# Mutating an antibody Fv against UPF0250 protein HMPREF9465_00657

The site on this betaproteobacterial protein mixes exposed hydrophobic side chains with charged ones across strands, a helix and loops. A binder must cover the nonpolar surface without leaving the neighbouring charges buried and unpaired. All structures and binding effects described here are computed, and none is measured.

Target sequence: MNDNSKPQPDDLTPVMVFPMLNFPIKIMGLNQPEFPVAISELASGHFADFDKGTMTTALSKTGKYLALSIMVNAQSQEQLDNFYRALTAHPMVKVAL

Starting Fv: VH: QVQLVQSGAEVKKPGASVKVSCKASGYTSTSHAIHWVRQAPGQGLEWIGEFLPTIGTANYNEKFKSKATMTVDTSTNTAYMELSSLRSEDTAVYYCASVELQSDGYFIYYWGQGTLVTVSS VL: DIQMTQSPSSLSASVGDRVTITCSASSSDGMFYWYQQKPGKAPKLLIYDDDILMSGVPSRFSGSGSGTDYTFTISSLQPEDIATYYCQQFDVGDNTFGQGTKVEIK

In silico complex, binder last:
């Protein structure tokens, strides 16, 4: 397995060496039962080996928002960019980091 | 605790470019974004855009997408915003800010001290 | 693009007065925030997720509202509350501040 590139201390942007394993992505949207399903399906379409079991959820204090965390194995910058572009265009997504 | 330290004040002529720096330190997480916000004298806050350091991409306010370019230099651990084709209305304090993302909110929490850019003949 | 209309643009009130500031967004039900900014300083977040106070923010500050219409209240104005206040609404790729409300003491 290729090792992930290790971020330098205090770096804003890590050195991107692909493939990147277990790359964390955080997504927040309205608390709807369709939201985790839609994001899981979107991730599966972009990352062939996406493991739905990596998804964790947390409810906002008022219950209005749902925060999702997923792990992906990214093969290229283009693959990540395409996924983030799809996230930012998704009507249920309020934040993607 | 996150700290954002920005470069010093700049004075530029119309038509020039300026590059404002923002050095962040004290991160305990790699999941964050750097926002850029400006404030013209006596005016309100105006969002320029966000940069996602973990993937190296940016989202721009449509008003600024032909004016601003956000980048990061990983060798110096510094975020940059370059403003091109400066006009007098670009005179403002430019802030960098980083977000806190929690299940109960996404908000800009840590702010740099601001960088005054003055554009005058 | 979201348009934020913040009202009033300025106000002058006495210590102990109730102060009310309103914001209306033009089109979307995004995440909503209130900031305090003192002269020469960066903004400070007071209220997030419509009505939740940041830790350490005095209870005289409150937020309310839903959809596109939001209200910020200082129940009993104090001298240290002299500042400009901003609302903010965020949706991914679209982040907008209100134009601000300058609060002064009579």
């Amino acid at each position: 397995m290729n090792d992930n590139s290790k971020p330098q201390p205090d770096d804003l942007t890590p050195v991107m060496v692909f493939p990147m394993l277990n790359f964390p992505i955080k997504i927040m949207g309205l608390n709807q039962p369709e939201f985790p399903v839609a994001i899981s399906e979107l991730a599966s379409g972009h990352f062939a080996d996406f493991d739905k079991g990596t998804m964790t959820t947390a409810l906002s204090k008022t219950g209005k928002y749902l925060a999702l965390s997923i792990m992906v194995n990214a093969q290229s910058q283009e693959q990540l960019d395409n996924f983030y572009r799809a996230l930012t265009a998704h009507p249920m997504v309020k934040v993607a980091l | 605790q996150v700290q954002l330290v920005q470069s010093g004040a700049e004075v530029k002529k119309p038509g020039a470019s300026v590059k404002v720096s923002c050095k962040a330190s004290g991160y305990t997480s790699t999941s964050h974004a750097i926002h850029w916000v400006r404030q013209a004298p006596g005016q309100g806050l105006e969002w320029i855009g966000e940069f996602l350091p973990t993937i190296g991409t940016a989202n721009y306010n449509e008003k600024f997408k032909s004016k601003a370019t956000m980048t990061v230099d990983t060798s110096t651990n510094t975020a940059y915003m370059e403003l091109s084709s400066l006009r007098s209305e670009d005179t403002a304090v430019y802030y960098c800010a980083s977000v806190e993302l929690q299940s109960d909110g996404y908000f800009i929490y840590y702010w740099g001290q601001g960088t005054l850019v003055t554009v005058s003949s | 693009d979201i348009q934020m209309t913040q009202s009033p643009s300025s106000l002058s009130a006495s210590v102990g007065d109730r102060v009310t500031i309103t914001c209306s967004a033009s089109s979307s039900d995004g995440m909503f925030y209130w900031y305090q900014q003192k002269p020469g300083k960066a903004p400070k977040l007071l209220i997030y997720d419509d009505d939740i106070l940041m830790s350490g923010v005095p209870s005289r500050f409150s937020g309310s509202g839903s959809g596109t219409d939001y209200t910020f209240t200082i129940s009993s104005l104090q001298p240290e509350d002299i500042a400009t206040y901003y609302c903010q609404q965020f949706d991914v790729g679209d982040n907008t501040f209100g134009q601000g409300t300058k609060v002064e003491i009579k």

HC and LC mark the binder's heavy and light chains, and residues without a prefix belong to the target. Numbering is sequential along each chain. Each mutant is made from, and compared with, the best design so far.

## HC S29R+Y106F and LC D51N

HC Tyr106, in CDR-H3, rests against Val95 and Leu97, LC Asp51 grazes Thr62, and HC Ser29 makes no lasting contact. The combination is predicted to be neutral and is set aside. HC Phe106 only brushes Met28, while new LC hydrogen bonds to Lys61, Lys64 and Tyr65 may offset the lost packing.

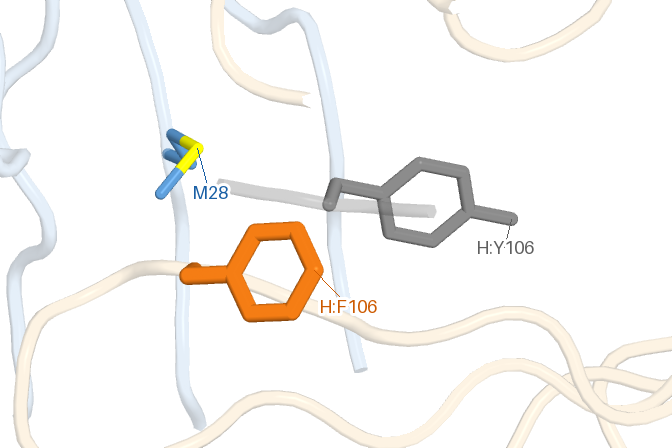
HC Y106F near Met28, with the old binder overlaid on the new pose, the old side chain gray, the new one orange and target residues blue. Each close-up shows one of several predicted models, with close polar atoms joined by dashes; the text counts only contacts that most of the models share.

## HC L52N and LC F90M

HC Leu52 (CDR-H2) and LC Phe90 (CDR-L3) cover Leu97 and Val95 on the target's last strand. The modelled interface deteriorates, and the starting design stays. The mutant cannot be placed reliably, so its contacts offer no explanation.

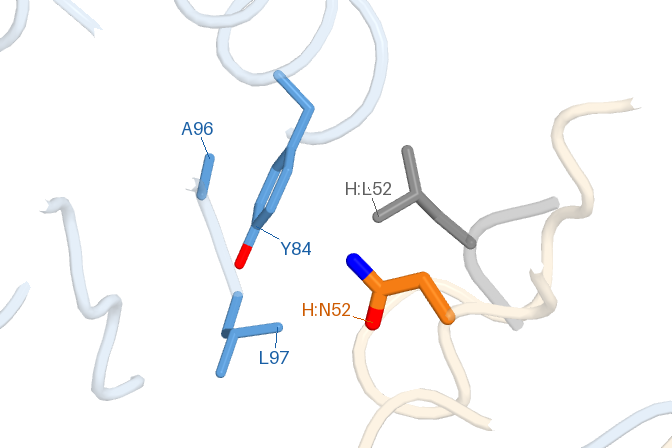
HC L52N with Tyr84, Ala96 and Leu97.

## HC T54Q+G105A and LC V92I

HC Thr54 contacts Phe23, and HC Gly105 skims Met28. LC Val92 lies against Thr88 and Lys94, sharing a backbone hydrogen bond with the latter. This mutant is expected to be a much stronger binder and is carried forward. LC Ile92 keeps that bond and also reaches Tyr84, Val93, Val95 and Ala96, while the HC positions keep their partners. The wider contact may contribute, but the three mutations cannot be separated.

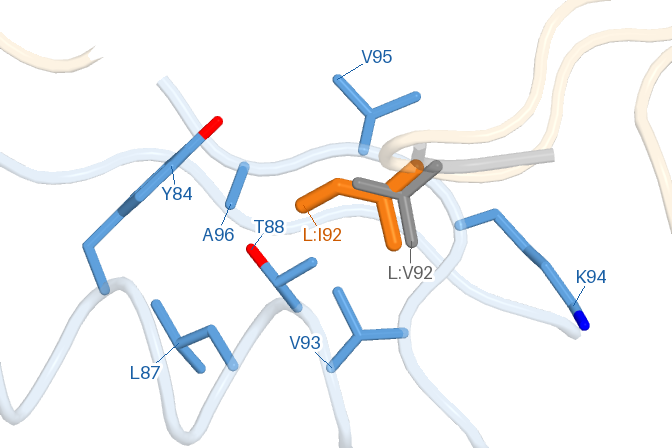
LC V92I with Tyr84, Thr88 and Val93 to Ala96.

## HC T57R and LC M31F

HC Thr57 meets Tyr84 on the helix, and LC Met31, in CDR-L1, touches Met28, Tyr65 and Val95. The modelled interaction gets stronger, and both mutations are kept. LC Phe31 adds Lys94 to those contacts, and its flat ring plausibly suits this largely nonpolar patch. HC Arg57 retains Tyr84, although it sits near the similarly charged Arg85.

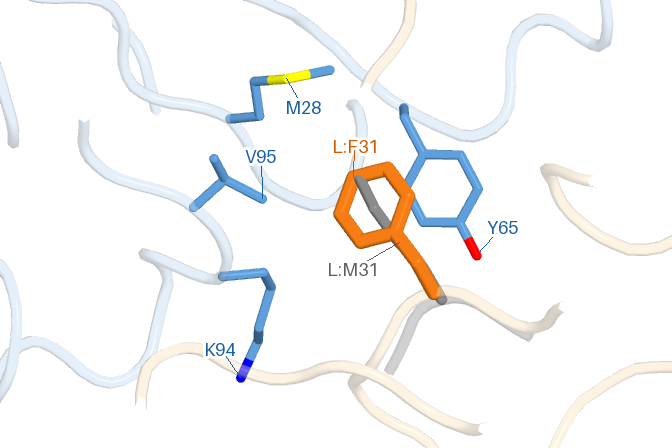
LC M31F with Met28, Tyr65, Lys94 and Val95.

## HC A33S+G56L+F107L+Y109F

HC Ala33 is at the edge of Leu97, HC Gly56 skims Thr13 and Pro14, and HC Phe107 and HC Tyr109 have no persistent partners. The modelled interface improves, making this the best design so far. In a somewhat displaced pose, HC Leu56 covers Pro14, Val15 and Met16, and HC Leu107 reaches Met28 and Val95. HC Arg57 leaves Arg85, contacts Gln77 and pairs with Asp81. Added nonpolar burial and better charge pairing are both plausible causes.

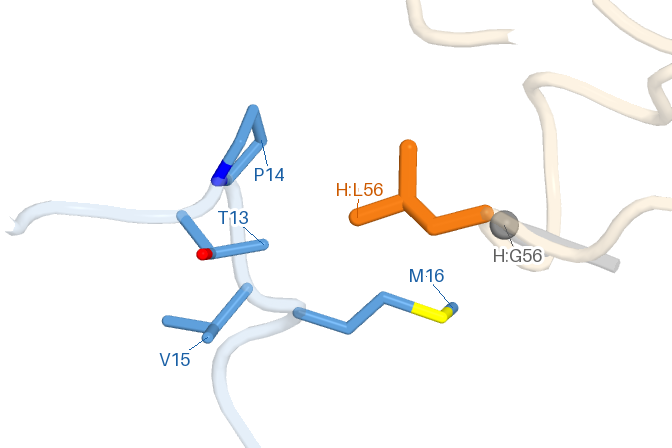
HC G56L with Thr13, Pro14, Val15 and Met16.

## HC L56T+Y106K and LC S28Y+D51R

HC Leu56 covers Pro14 to Met16, and HC Tyr106 now touches Lys61. LC Ser28 has a backbone hydrogen bond to Lys94, and LC Asp51 grazes Thr62. The set is predicted to be deleterious and is dropped. HC Thr56 reaches only Thr13, LC Tyr28 loses the bond, and neither new cation finds a partner. Uncovering the nonpolar loop probably contributes.

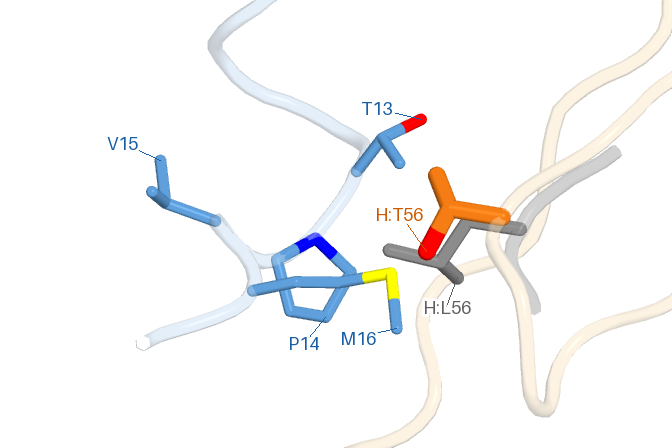
HC L56T with Thr13 to Met16.

## HC I55D+D104E and LC D50L

HC Ile55 sits against Phe23 and Tyr84, with a backbone hydrogen bond to Gln77. HC Asp104 skirts Leu59 to Lys61, and LC Asp50 forms a salt bridge with Lys64. The modelled interaction gets much weaker, so none is retained. The binder docks differently, with HC Asp55 just reaching Thr88 and LC Leu50 against Lys61. Putting charge on an aromatic patch and removing an ion pair could each be costly.

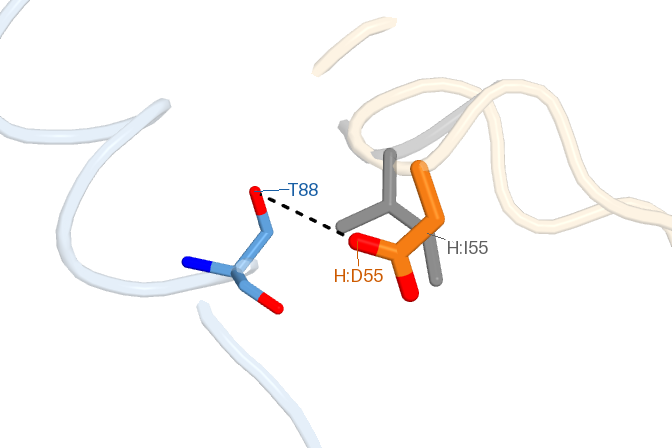
HC I55D near Thr88, with the old binder overlaid on the new pose.

## HC H32F+S33T and LC G30V+I92S

HC His32 and HC Ser33 lightly touch Leu97, and the LC Gly30 backbone bonds to Tyr65. LC Ile92 contacts Thr88 and Val93 to Val95. Predicted binding is essentially unchanged, and the best design so far stands. LC Ser92 gives up the packing but keeps the backbone bond to Lys94 and adds a hydrogen bond to the Ala96 backbone. HC Thr33 settles against Leu97. Polar contact can apparently stand in for bulk at LC position 92.

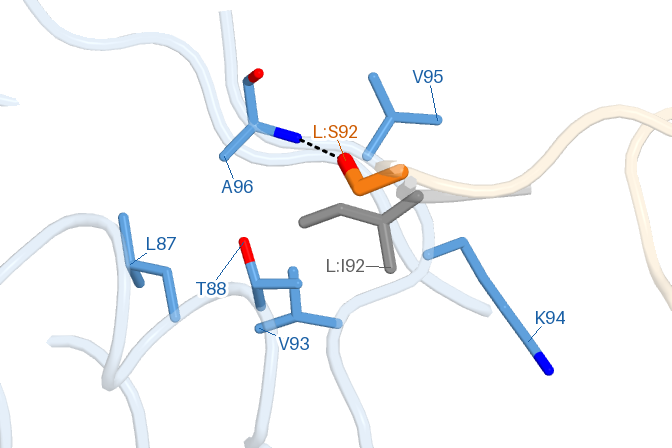
LC I92S with Thr88 and Val93 to Ala96.

## HC I55V+R57G and LC S28V

HC Ile55 spans Phe23 and Tyr84, HC Arg57 pairs with Asp81, and LC Ser28 bonds to Lys94. A much weaker binder is expected, and the mutant is discarded. The binder moves, and HC Val55 contacts Leu80 and Tyr84 but not Phe23. HC Gly57 loses the salt bridge, and LC Val28 loses the hydrogen bond. A looser hold on the helix and Phe23 is a likely cause.

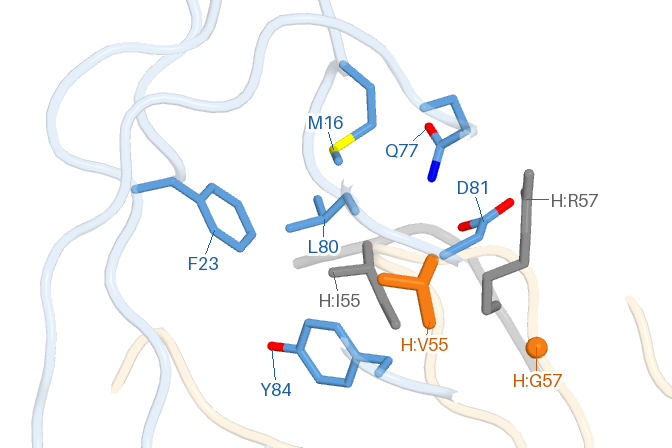
HC I55V+R57G with Phe23, Gln77, Leu80, Asp81 and Tyr84.

## LC D29H+D49N+F90M

LC Asp29 touches Leu30, LC Asp49 touches Tyr65, and LC Phe90 touches Val95. The modelled interface deteriorates, and the mutations are not kept. LC Met90 still meets Val95 and LC His29 gains a backbone bond to Lys94, but LC Asn49 makes only glancing contact. The LC Gly30 bond to Tyr65 also disappears. Losing two acids near a lysine-rich surface may matter, though F90M is shared with an earlier mutant predicted to be weaker.

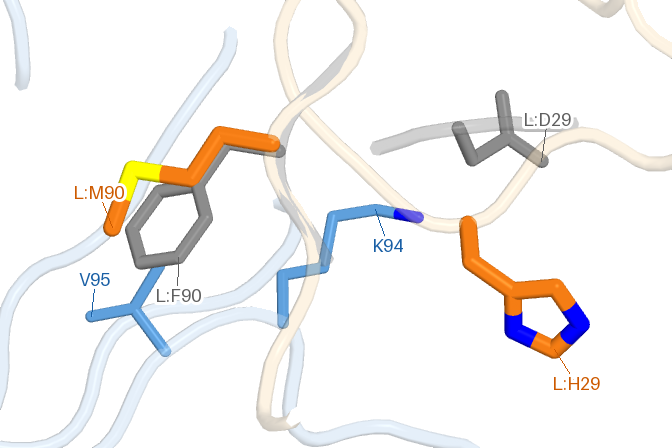
LC D29H+F90M near Lys94 and Val95, with the old binder overlaid on the new pose.

## HC H32N+L101V+D104Q and LC G30K

HC Leu101 contacts Lys26, Met28 and Ala67, and the LC Gly30 backbone bonds to Tyr65. HC His32 and HC Asp104 lie at the margins, by Leu97 and Leu59 to Lys61. The set is predicted to be neutral and is not adopted. HC Val101 loses only Ala67, and the other three keep their contacts, suggesting that these positions are tolerant.

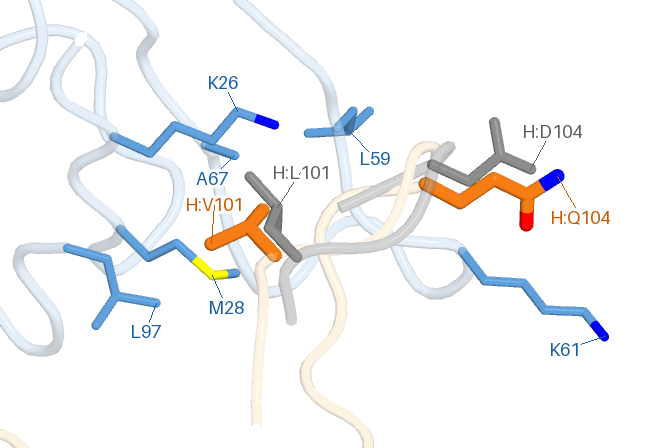
HC L101V+D104Q with Lys26, Met28, Leu59, Lys61 and Ala67.

## HC L56R+L107V and LC D50G

HC Leu56 covers Pro14 to Met16, HC Leu107 bridges Met28 and Val95, and LC Asp50 pairs with Lys64. The modelled interaction gets weaker, leaving the best design so far in place. HC Arg56 gains a salt bridge with Asp10, but HC Arg57 leaves Asp81 and approaches Arg85. HC Val107 loses Val95, and LC Gly50 loses Lys64. The new ion pair evidently does not offset these losses.

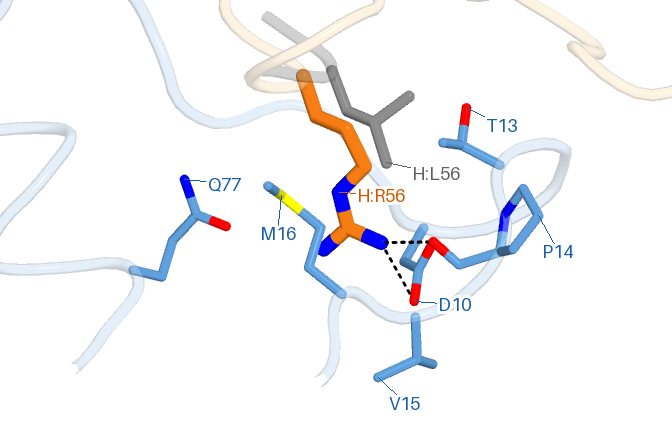
HC L56R with Asp10 and Thr13 to Met16.

## HC Q54F and LC D91Q

HC Gln54 lies against Phe23 and Leu97, and LC Asp91 forms a salt bridge with Lys94. This mutant is expected to be a weaker binder and is set aside. HC Phe54 adds Ile25, Tyr84 and Ala96, yet HC Ile55 loses Phe23, and LC Gln91 only brushes Lys94 and Val95. The ring may crowd out its neighbour, so more contact need not mean a better fit.

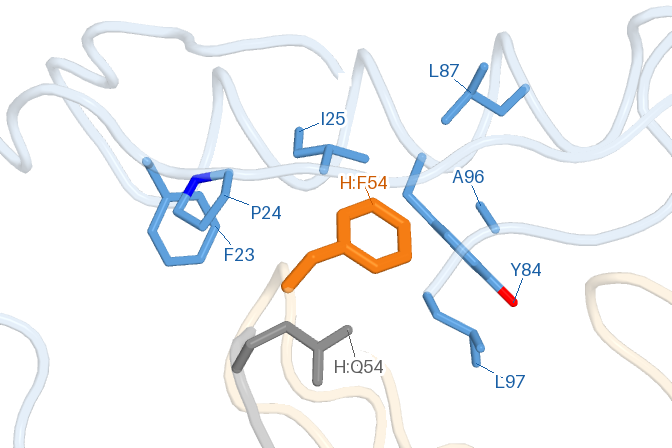
HC Q54F with Phe23, Ile25, Tyr84, Ala96 and Leu97.

## HC Q54V+R57H and LC F31Y

HC Gln54 touches Phe23 and Leu97, and HC Arg57 pairs with Asp81. LC Phe31 contacts Met28, Tyr65, Lys94 and Val95. The combination is predicted to be strongly deleterious and is dropped. HC Val54 loses Leu97, HC His57 replaces the salt bridge with a hydrogen bond, and LC Tyr31 loses Met28 and Lys94. Histidine is mostly uncharged and the tyrosine hydroxyl may fit poorly, so several causes are possible.

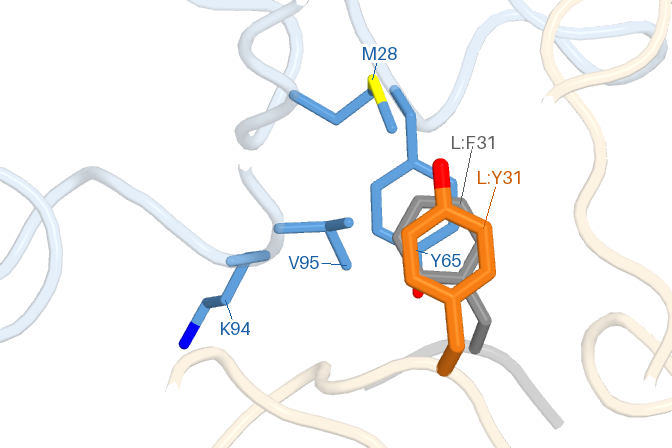
LC F31Y with Met28, Tyr65, Lys94 and Val95.

## HC S31V+D104H and LC F31I+D50Q

HC Ser31 touches Lys26, and HC Asp104 skirts Leu59 to Lys61. LC Phe31 spans Met28, Tyr65, Lys94 and Val95, while LC Asp50 pairs with Lys64. The modelled interface deteriorates, so the mutant goes no further. HC Val31 gains Pro24 and Leu97, but LC Ile31 loses Lys94 and Val95, and LC Gln50 only hydrogen-bonds to Lys64. The LC losses probably outweigh the HC gain.

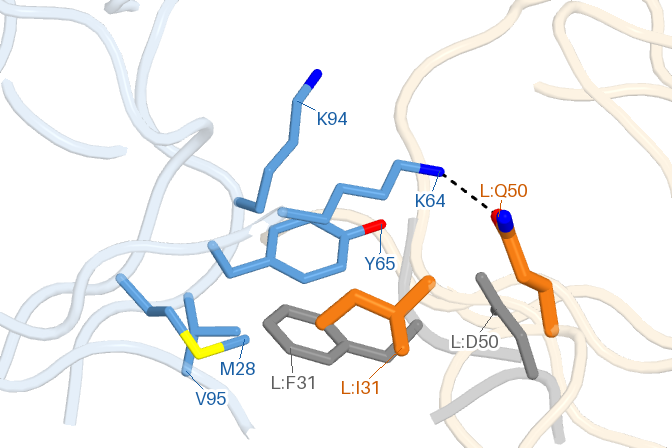
LC F31I+D50Q with Met28, Lys64, Tyr65, Lys94 and Val95.

## HC S31H+P53L and LC D91I

HC Ser31, in CDR-H1, touches Lys26, HC Pro53 no longer has a stable partner, and LC Asp91 pairs with Lys94. The modelled interaction gets stronger, and all three mutations are kept. HC His31 lies along Pro24 to Lys26 and Leu97, hydrogen-bonding to the Leu97 backbone. LC Ile91 rests against Lys94, so its salt bridge appears dispensable. HC Leu53 stays off the target, while framework HC Val72 gains backbone bonds to Thr13. Histidine's mix of packing and hydrogen bonding may help, although its effect is not isolated.

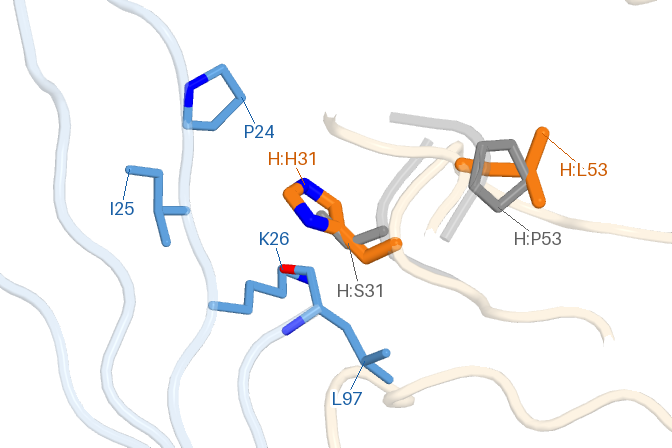
HC S31H+P53L with Pro24, Ile25, Lys26 and Leu97.

## The overall best design

This last mutant is the best overall. It has a confidently modelled interface and is expected to be a much stronger binder than the starting Fv. It carries HC S31H+A33S+P53L+T54Q+G56L+T57R+G105A+F107L+Y109F and LC M31F+D91I+V92I.

Final Fv: VH: QVQLVQSGAEVKKPGASVKVSCKASGYTSTHHSIHWVRQAPGQGLEWIGEFLLQILRANYNEKFKSKATMTVDTSTNTAYMELSSLRSEDTAVYYCASVELQSDAYLIFYWGQGTLVTVSS VL: DIQMTQSPSSLSASVGDRVTITCSASSSDGFFYWYQQKPGKAPKLLIYDDDILMSGVPSRFSGSGSGTDYTFTISSLQPEDIATYYCQQFIIGDNTFGQGTKVEIK

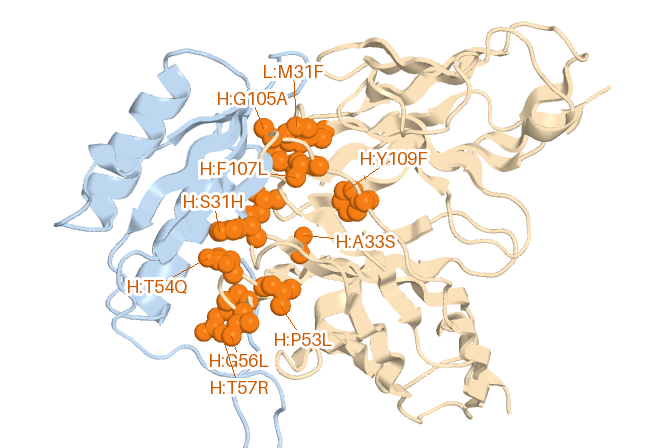
The final complex, with the target pale blue, the binder pale orange and side chains that differ from the start as orange spheres.

## What the predictions favor

Because every mutant combines mutations, these preferences are inferences. The predictions favor nonpolar coverage from HC Ile55 at Phe23 and Tyr84, from HC Leu56 at Pro14 and Met16, and from LC Phe31 and HC Leu107 at Met28 and Val95. They favor complementary charges from HC Arg57 at Asp81 and LC Asp50 at Lys64.

Near Pro24 and Leu97, side chains that both pack and hydrogen-bond, such as HC His31 and HC Gln54, appear suitable. LC position 92 keeps its backbone bond to Lys94 with valine, isoleucine or serine, and LC position 91 need not be acidic.

The predictions argue against shortening or charging HC Ile55, polar replacements for HC Leu56, and removing the charge of HC Arg57 or LC Asp50. They also disfavor phenylalanine or valine at HC position 54, tyrosine or isoleucine at LC position 31, and methionine at LC position 90.